Minibinder candidates against a Brevundimonas methyltransferase

The surface covered by this binder is a patch of helices and loops that mixes greasy side chains with charged ones. It belongs to a methyltransferase from Brevundimonas sp., an enzyme that transfers methyl groups; the sequence shown may be one domain of it. The binder is a 68-residue minibinder. Nothing here was measured in a laboratory: structures and outcomes alike are computed by a structure prediction model.

Target sequence: MFGPEKMLAMDEFELSSEYEILYASYKEGDTAEDTARTFHALEPKPGDVYLDWGCGWWSSSLLALRADGWNVWGYEPTPGPGSEFVISDLGQVAPGLAGIYSNNTIEHFTDPVAEFRKMRALLKTGARMAHSSPCYEERYLDTRFHTIFYLDKSIDAVAQASGFRTVLRKQDGEYINTVFQAA
Starting binder sequence: GELYAIILYRDEYNMTAQYIDRNNKVWYIYIYFYDDDDYDYYVESEDGDNDPDEEVLRVIRRLVRRFR

This is the structural model for those sequences.
Amino acid sequence: MFGPEKMLAMDEFELSSEYEILYASYKEGDTAEDTARTFHALEPKPGDVYLDWGCGWWSSSLLALRADGWNVWGYEPTPGPGSEFVISDLGQVAPGLAGIYSNNTIEHFTDPVAEFRKMRALLKTGARMAHSSPCYEERYLDTRFHTIFYLDKSIDAVAQASGFRTVLRKQDGEYINTVFQAA
Amino acid sequence: GELYAIILYRDEYNMTAQYIDRNNKVWYIYIYFYDDDDYDYYVESEDGDNDPDEEVLRVIRRLVRRFR
Repeated sequence: MFGPEKMLAMDEFELSSEYEILYASYKEGDTAEDTARTFHALEPKPGDVYLDWGCGWWSSSLLALRADGWNVWGYEPTPGPGSEFVISDLGQVAPGLAGIYSNNTIEHFTDPVAEFRKMRALLKTGARMAHSSPCYEERYLDTRFHTIFYLDKSIDAVAQASGFRTVLRKQDGEYINTVFQAA
Repeated sequence: GELYAIILYRDEYNMTAQYIDRNNKVWYIYIYFYDDDDYDYYVESEDGDNDPDEEVLRVIRRLVRRFR
């Protein structure tokens, strides 16, 4: 398993190679269970509408959750082949979502506050938002390729500036799952 | 308190960060590093303010010290 401790021991070439291997493996379904756990941290209700933020054009977790009876949709803004339950235009989303969740997404935002504010605008007050992302402790700053890095409790500051409060945080292996509530 | 910044970009000569101050004001920080251990900076708040107070200046100095 590729993880932060192994990354600390690697040179840049080894890190790049391991990074490619890790993401290929995760795309084969390893993240589906992690994503589903993040969805369930929303404490969802049947019939309510939920959005997987940055789901990708193919998501086994999305299809599995729908097969279980959950009204989940995916949001993926990058151009792609289309998918039945994935949208690319937020103008198609009516405000008042019961929750938003993501996995491996917030570390790729170009403007975290702007993205959190987009999500707040779509959520009803009191709804939960849950994001699971690799550990971003400062000692790993130089080992993460092509991501932004949330120093200390900066993600909580982003949330507060965007109309959320932090409800709970749980470390699950190399991942941190943070649950927020729309204020 | 702590350094509540998000590193948005960095390389040998440049760093971009987002910082939320104690009044929940959002700042975009741009730092330029020179070869002689000197640096320069530019800031802009979300409402267009370019005049950082001591809180924001302290964040810039801490970012330079940690990531130079």

In the starting model, the binder's first strand and the loop before it run along target residues Ile148 to Ser154. Its second and third strands cover Asp111, Val113 and the helix carrying Ala157, Gln160 and Ala161. Its C-terminal helix reaches Glu138, Leu141 and Leu151. Each candidate below changes the best design so far, which at first is the starting design.

1. What happens when a polar side chain on the third strand becomes a greasy one, p.Asn24Leu? Binder Asn24 packs against target Gln160. The candidate strongly underperforms the starting design in silico, which therefore stays the best. Leu24 still packs against Gln160, so the local contact does not explain the result. The visible losses are elsewhere, at target Asp152: Glu2 no longer packs there, and Leu3 loses its backbone hydrogen bond.

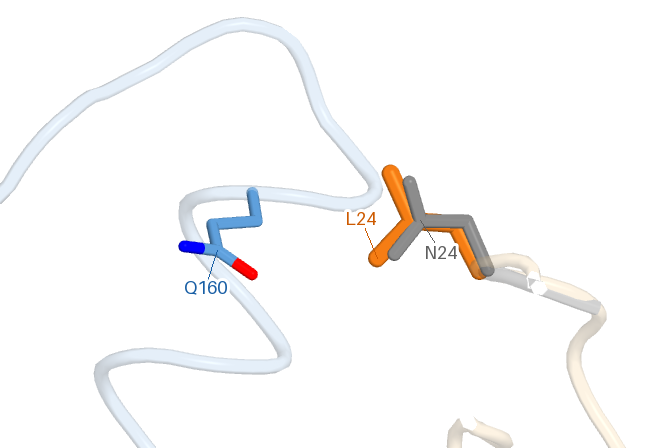
Close-up of p.Asn24Leu beside target Gln160, with the old side chain in gray, the new one in orange and the target's residue in blue. Each close-up shows one of several predicted models, with close polar atoms joined by dashes; a bond that most other predictions lack is treated as absent in the text.

2. Can the loop before the first strand take two new side chains, p.Leu3Met + p.Ala5His? Binder Leu3 packs on target Leu151 and makes a backbone hydrogen bond to Asp152; Ala5 makes backbone hydrogen bonds to Leu151 and Ser154. Predicted binding is much weaker, and the starting design is kept. Met3 holds no lasting contact, while His5 leans on Lys153, Ser154 and Ala157 and its backbone bonds are gone. The binder also shifts on the surface. Probably the larger side chain at position 5 disturbs the loop, but the pair cannot be separated.

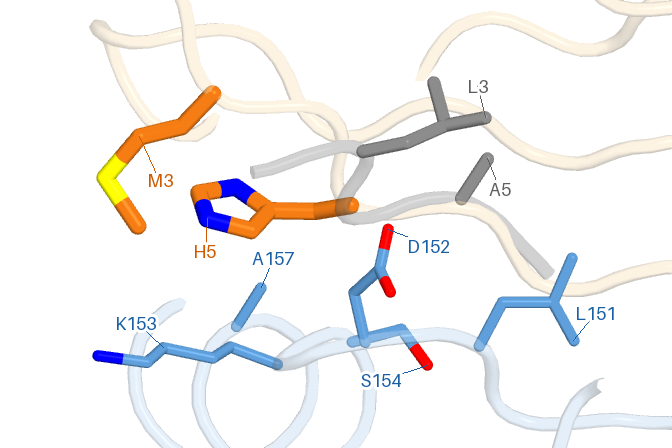
Close-up of p.Leu3Met + p.Ala5His near target Leu151, Asp152, Lys153, Ser154 and Ala157.

3. Does it matter if one strand residue gets slightly shorter, p.Ile7Val? Binder Ile7 pairs with target Phe149 through its backbone and packs its side chain on Leu151. This candidate is predicted to bind far worse, so the best design so far is unchanged. The model gives no trustworthy placement for Val7, so new contacts cannot be read. A plausible reason is that valine, one carbon smaller, fills the space beside Leu151 less well.

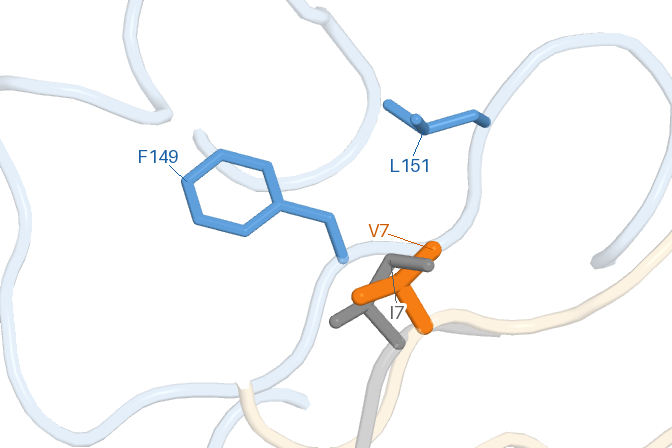
Close-up of p.Ile7Val near target Phe149 and Leu151.

4. What if two aromatic positions change together, p.Tyr28Leu + p.Phe67Trp? Binder Tyr28, on the third strand, hydrogen-bonds to target Asp111 and packs on it; Phe67, on the C-terminal helix, packs on Leu141 and Leu151. The pair is predicted to be strongly deleterious, and the starting design remains in place. Neither new residue is positioned reliably. Leucine cannot hydrogen-bond to Asp111 through its side chain, which may contribute, but the share owed to Trp67 is unknown.

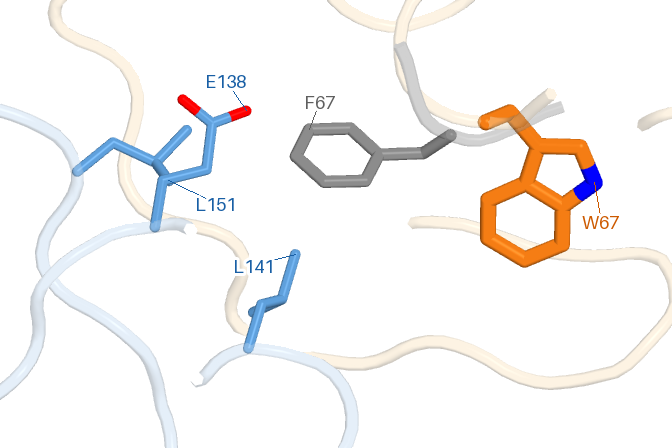
Close-up of p.Phe67Trp near target Glu138, Leu141 and Leu151.

5. How does the neighboring strand position respond to the same trimming, p.Ile6Val? Binder Ile6 packs on target Ile148, Tyr150, Ser154 and Val158. The candidate outperforms the starting design in silico and becomes the best design so far, so Val6 is carried forward. Val6 keeps Ile148 and Tyr150 but gives up Ser154 and Val158. Fewer contacts do not explain a gain; perhaps the smaller side chain simply fits with less crowding.

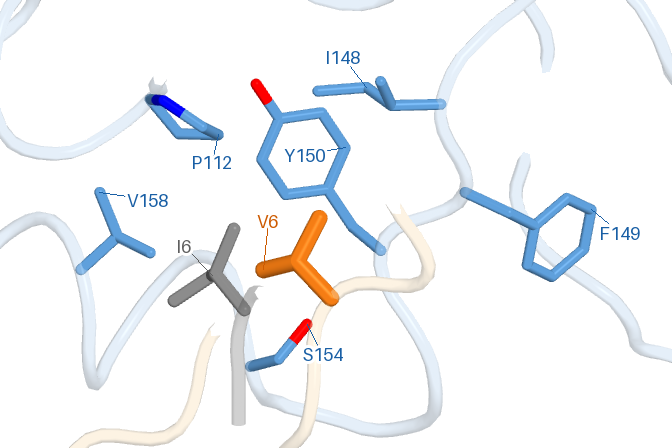
Close-up of p.Ile6Val near target Pro112, Ile148, Phe149, Tyr150, Ser154 and Val158.

6. Does a residue away from the interface matter, as in p.Tyr13Ile? Binder Tyr13 sits in a loop and makes no lasting contact with the target. Predicted binding is weaker, and the best design so far keeps its tyrosine. Ile13 makes no lasting contact either, so the interface offers no explanation. An effect within the binder itself is possible, but these contacts cannot show it.

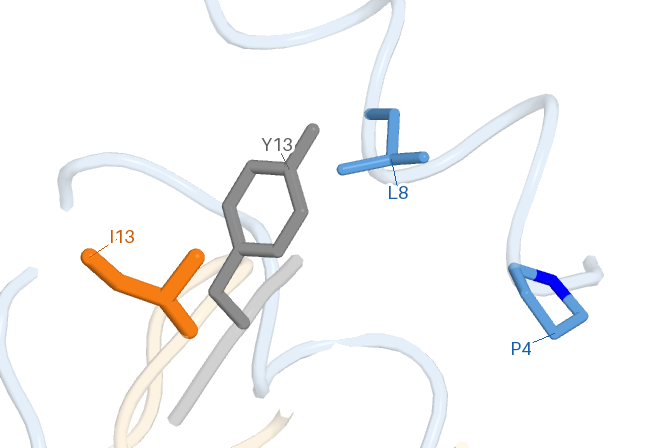
Close-up of p.Tyr13Ile, with target Pro4 and Leu8 drawn.

7. What follows when a loop aromatic becomes a small amide while the third strand gains a leucine, p.Tyr4Asn + p.Asn24Leu? In the current best design, binder Tyr4 packs on target Asp152 and Lys153, and Asn24 packs on Gln160. The candidate is predicted to bind better, and both substitutions are carried forward. The Asn4 side chain hydrogen-bonds to the backbone of Lys153 and packs on Lys153 and Ser154; Leu24 still packs on Gln160. Elsewhere, Glu2 forms a salt bridge with Lys153, and Phe67 now packs on Glu138. The new polar and charged contacts around Lys153 are a likely source of the gain, though the two substitutions were not tested apart in this background.

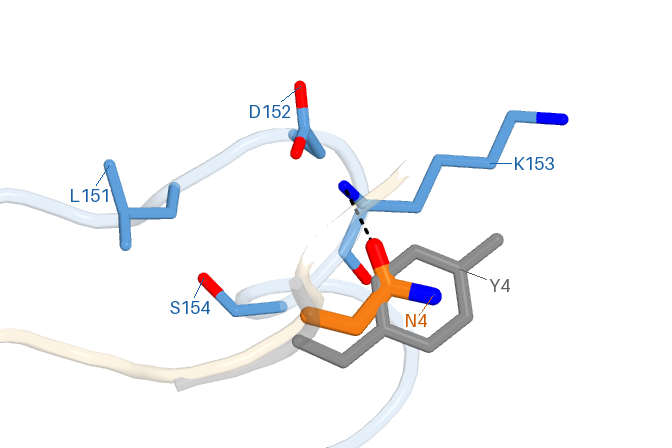
Close-up of p.Tyr4Asn near target Leu151, Asp152, Lys153 and Ser154.

8. Can the first strand carry polar side chains where it has greasy ones, p.Val6Glu + p.Leu8Asn? Binder Val6 packs on target Ile148 and Tyr150, and Leu8 packs on Pro112 and Ile148. The pair underperforms by a wide margin in silico, and the best design so far stands. The model cannot place either new side chain with confidence. The likely reason is that a charge and an amide are poor partners for this largely apolar surface, though which one costs more is not known.

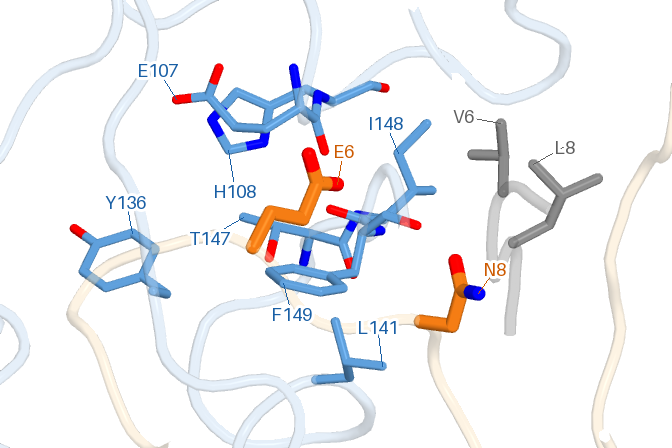
Close-up of p.Val6Glu + p.Leu8Asn, with target Glu107, His108, Tyr136, Leu141, Thr147, Ile148 and Phe149 drawn.

9. Will the strand accept an imidazole ring, with methionine nearby, in p.Leu3Met + p.Ile7His? Binder Leu3 packs on target Leu151 and bonds to Asp152 through its backbone; Ile7 pairs with the Phe149 backbone and also packs on Leu151. The candidate is predicted to bind far worse and is not carried forward. Both new residues lack a dependable position. Histidine is more polar than isoleucine and so probably suits Leu151 less, but Met3 may share the blame.

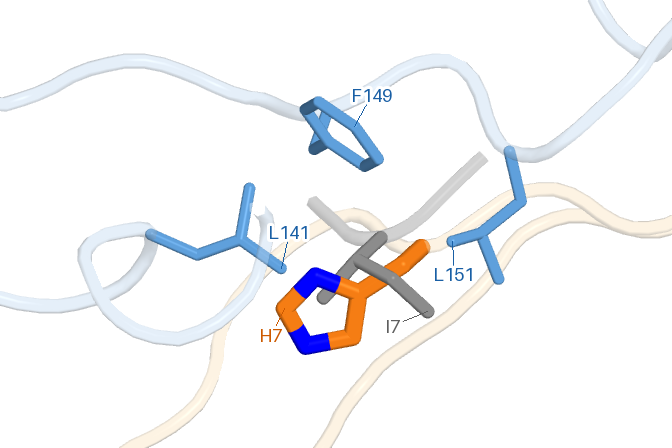
Close-up of p.Ile7His near target Leu141, Phe149 and Leu151.

10. Could more greasy surface help at two places, p.Ala5Phe + p.Gln18Leu? Binder Ala5 makes its backbone hydrogen bonds to target Leu151 and Ser154. Gln18, on the second strand, hydrogen-bonds through its side chain to Asp111 and to the backbone of Val113, and packs on Val113. Together the substitutions are predicted to be deleterious, so Ala5 and Gln18 stay. Phe5 keeps the backbone bonds and adds packing on Leu151. Leu18 packs on Pro112 and Val113 but has lost both hydrogen bonds, which a leucine side chain cannot make; that is the likelier cost. Ile20 also loses Val113, and Phe67 loses Leu151.

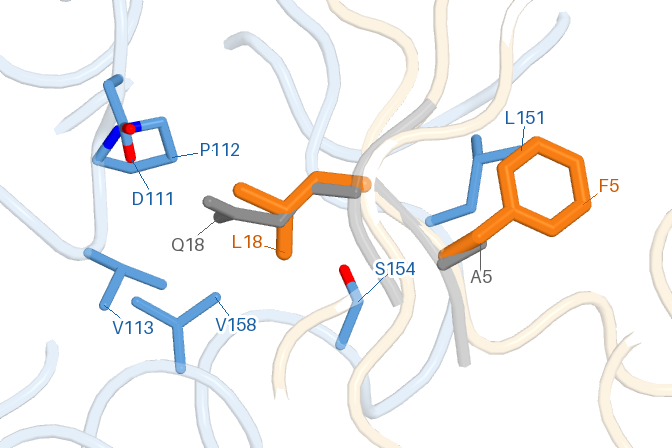
Close-up of p.Ala5Phe + p.Gln18Leu near target Asp111, Pro112, Val113, Leu151, Ser154 and Val158.

11. Is the positive charge at the end of the first strand needed, or will p.Arg10Tyr serve? Binder Arg10 formed a salt bridge with target Asp142 in the starting model, but in the best design so far it only grazes that residue. The substitution is predicted to be neutral, and the arginine is retained. Tyr10 packs on Leu141 instead. One weak contact seems to be exchanged for another of similar worth.

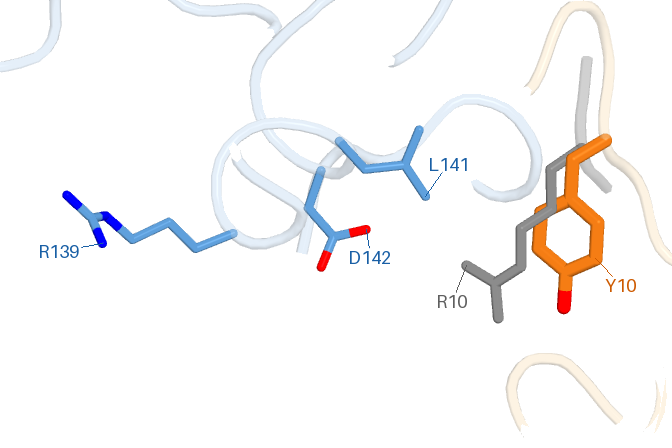
Close-up of p.Arg10Tyr near target Arg139, Leu141 and Asp142.

12. Does position 24 need its leucine now, or would an amide do, p.Leu24Gln? Binder Leu24 packs on target Gln160. Predicted binding is essentially unchanged, and the best design so far keeps Leu24. Gln24 packs on Gln160 as well. Both side chains can lie against that residue, which fits the lack of a difference.

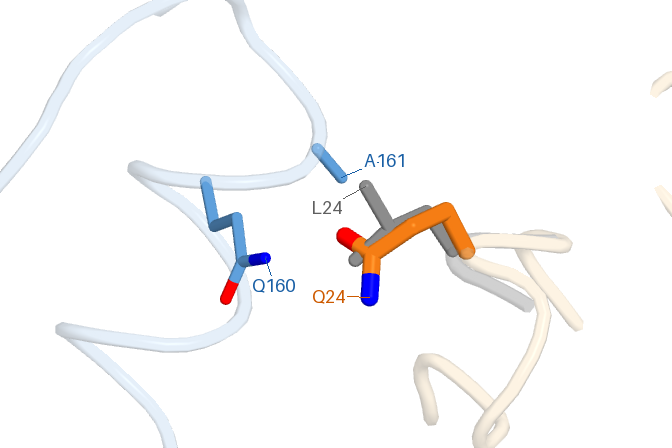
Close-up of p.Leu24Gln near target Gln160 and Ala161.

13. What do two charges do in p.Ala5Arg + p.Gln18Asp? Binder Ala5 holds target Leu151 and Ser154 through its backbone, and the Gln18 side chain hydrogen-bonds to Asp111 and to the backbone of Val113. The candidate is predicted to bind far worse and is dropped. No reliable position emerges for Arg5 or Asp18. A negative Asp18 would probably be repelled by Asp111, but the contribution of Arg5 cannot be separated.

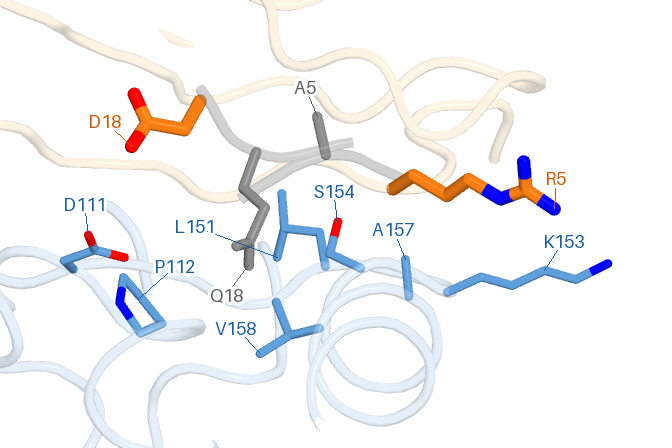
Close-up of p.Ala5Arg + p.Gln18Asp near target Asp111, Pro112, Leu151, Lys153, Ser154, Ala157 and Val158.

14. Would a large aromatic ring do better on the strand, p.Ile7Tyr? Binder Ile7 pairs with the backbone of target Phe149 and packs on Leu151. In silico the candidate falls far short of the best design so far, and Ile7 remains. Tyr7 keeps the backbone pairing and packs on Leu141, Phe149 and Leu151, so its own contacts look richer. Nearby, however, Glu2 swaps its salt bridge with Lys153 for an unfavorable closeness to Asp152, and Ala5 loses its bond to Ser154. The bulkier ring may be disturbing the neighboring loop.

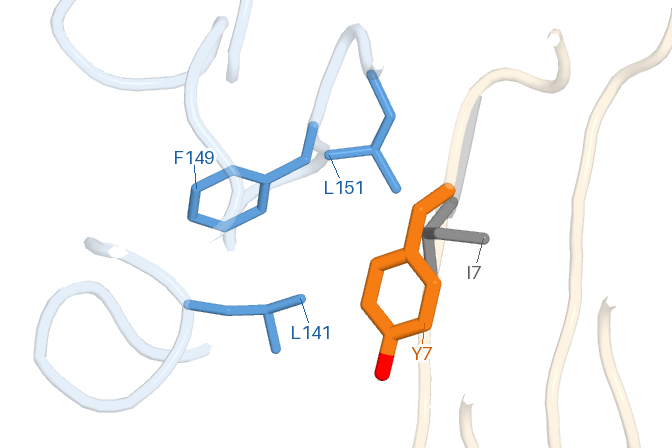
Close-up of p.Ile7Tyr near target Leu141, Phe149 and Leu151.

15. If the amide is kept but shortened by one carbon, is p.Gln18Asn enough? Binder Gln18 makes side-chain hydrogen bonds to target Asp111 and the backbone of Val113, and packs on Val113. Predicted binding is much weaker, and Gln18 is kept. Asn18 makes only marginal contact with Asp111 and Pro112. Tyr28 also loses Asp111, and Val6 loses Ile148. The likely reason is reach: the shorter side chain carries the same amide but no longer makes the bonds.

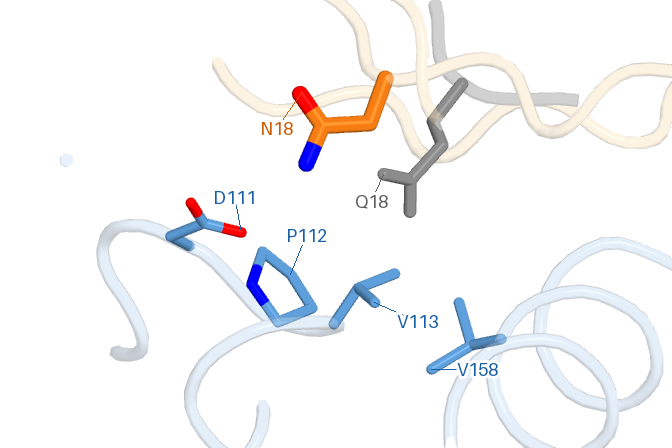
Close-up of p.Gln18Asn near target Asp111, Pro112, Val113 and Val158.

The overall best design is therefore the starting one with p.Tyr4Asn + p.Ile6Val + p.Asn24Leu. It is predicted to bind far better than the start, with a confidently modelled interface.

Final binder sequence: GELNAVILYRDEYNMTAQYIDRNLKVWYIYIYFYDDDDYDYYVESEDGDNDPDEEVLRVIRRLVRRFR

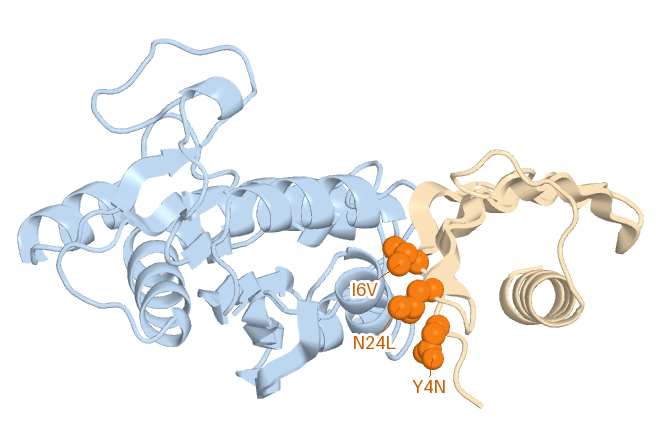
The whole final complex, with the target in pale blue, the binder in pale orange and the side chains that differ from the start as orange spheres.

What does this target want from a binder? The predictions favor a first strand with fitted, greasy side chains. Position 7 is the strictest: isoleucine beside target Leu151 is preferred to valine or tyrosine, each tested alone. Position 6 favors valine over isoleucine, and leucine at position 8 suits Pro112 and Ile148; polar replacements at 6 and 8 fared badly, though only as a pair.

On the second strand, position 18 needs an amide with glutamine's length, able to reach Asp111 and the Val113 backbone. Asparagine fails alone, while leucine and aspartate fail in company. Tyr28 also bonds to Asp111 and is best kept, as is Phe67 against Leu141 and Leu151, though these two were only changed together.

In the loop, the predictions favor Leu3 and a small Ala5, with the caveat that both were always changed alongside something else. Asn4 and Glu2 suit the surroundings of Lys153, but Asn4 arrived together with Leu24. Position 24 depends on its background: leucine was harmful alone in the starting design, yet it sits in the final one, where glutamine does equally well. Position 10 tolerates arginine or tyrosine, and Tyr13 is worth keeping even without a target contact.

What to avoid is trimming or enlarging Ile7, shortening Gln18 or giving it a negative charge near Asp111, and putting polar groups against the greasy patch around Ile148. Nor should contacts simply be counted: Val6 touches less than isoleucine and is predicted to be better, while Tyr7 touches more and is predicted to be much worse.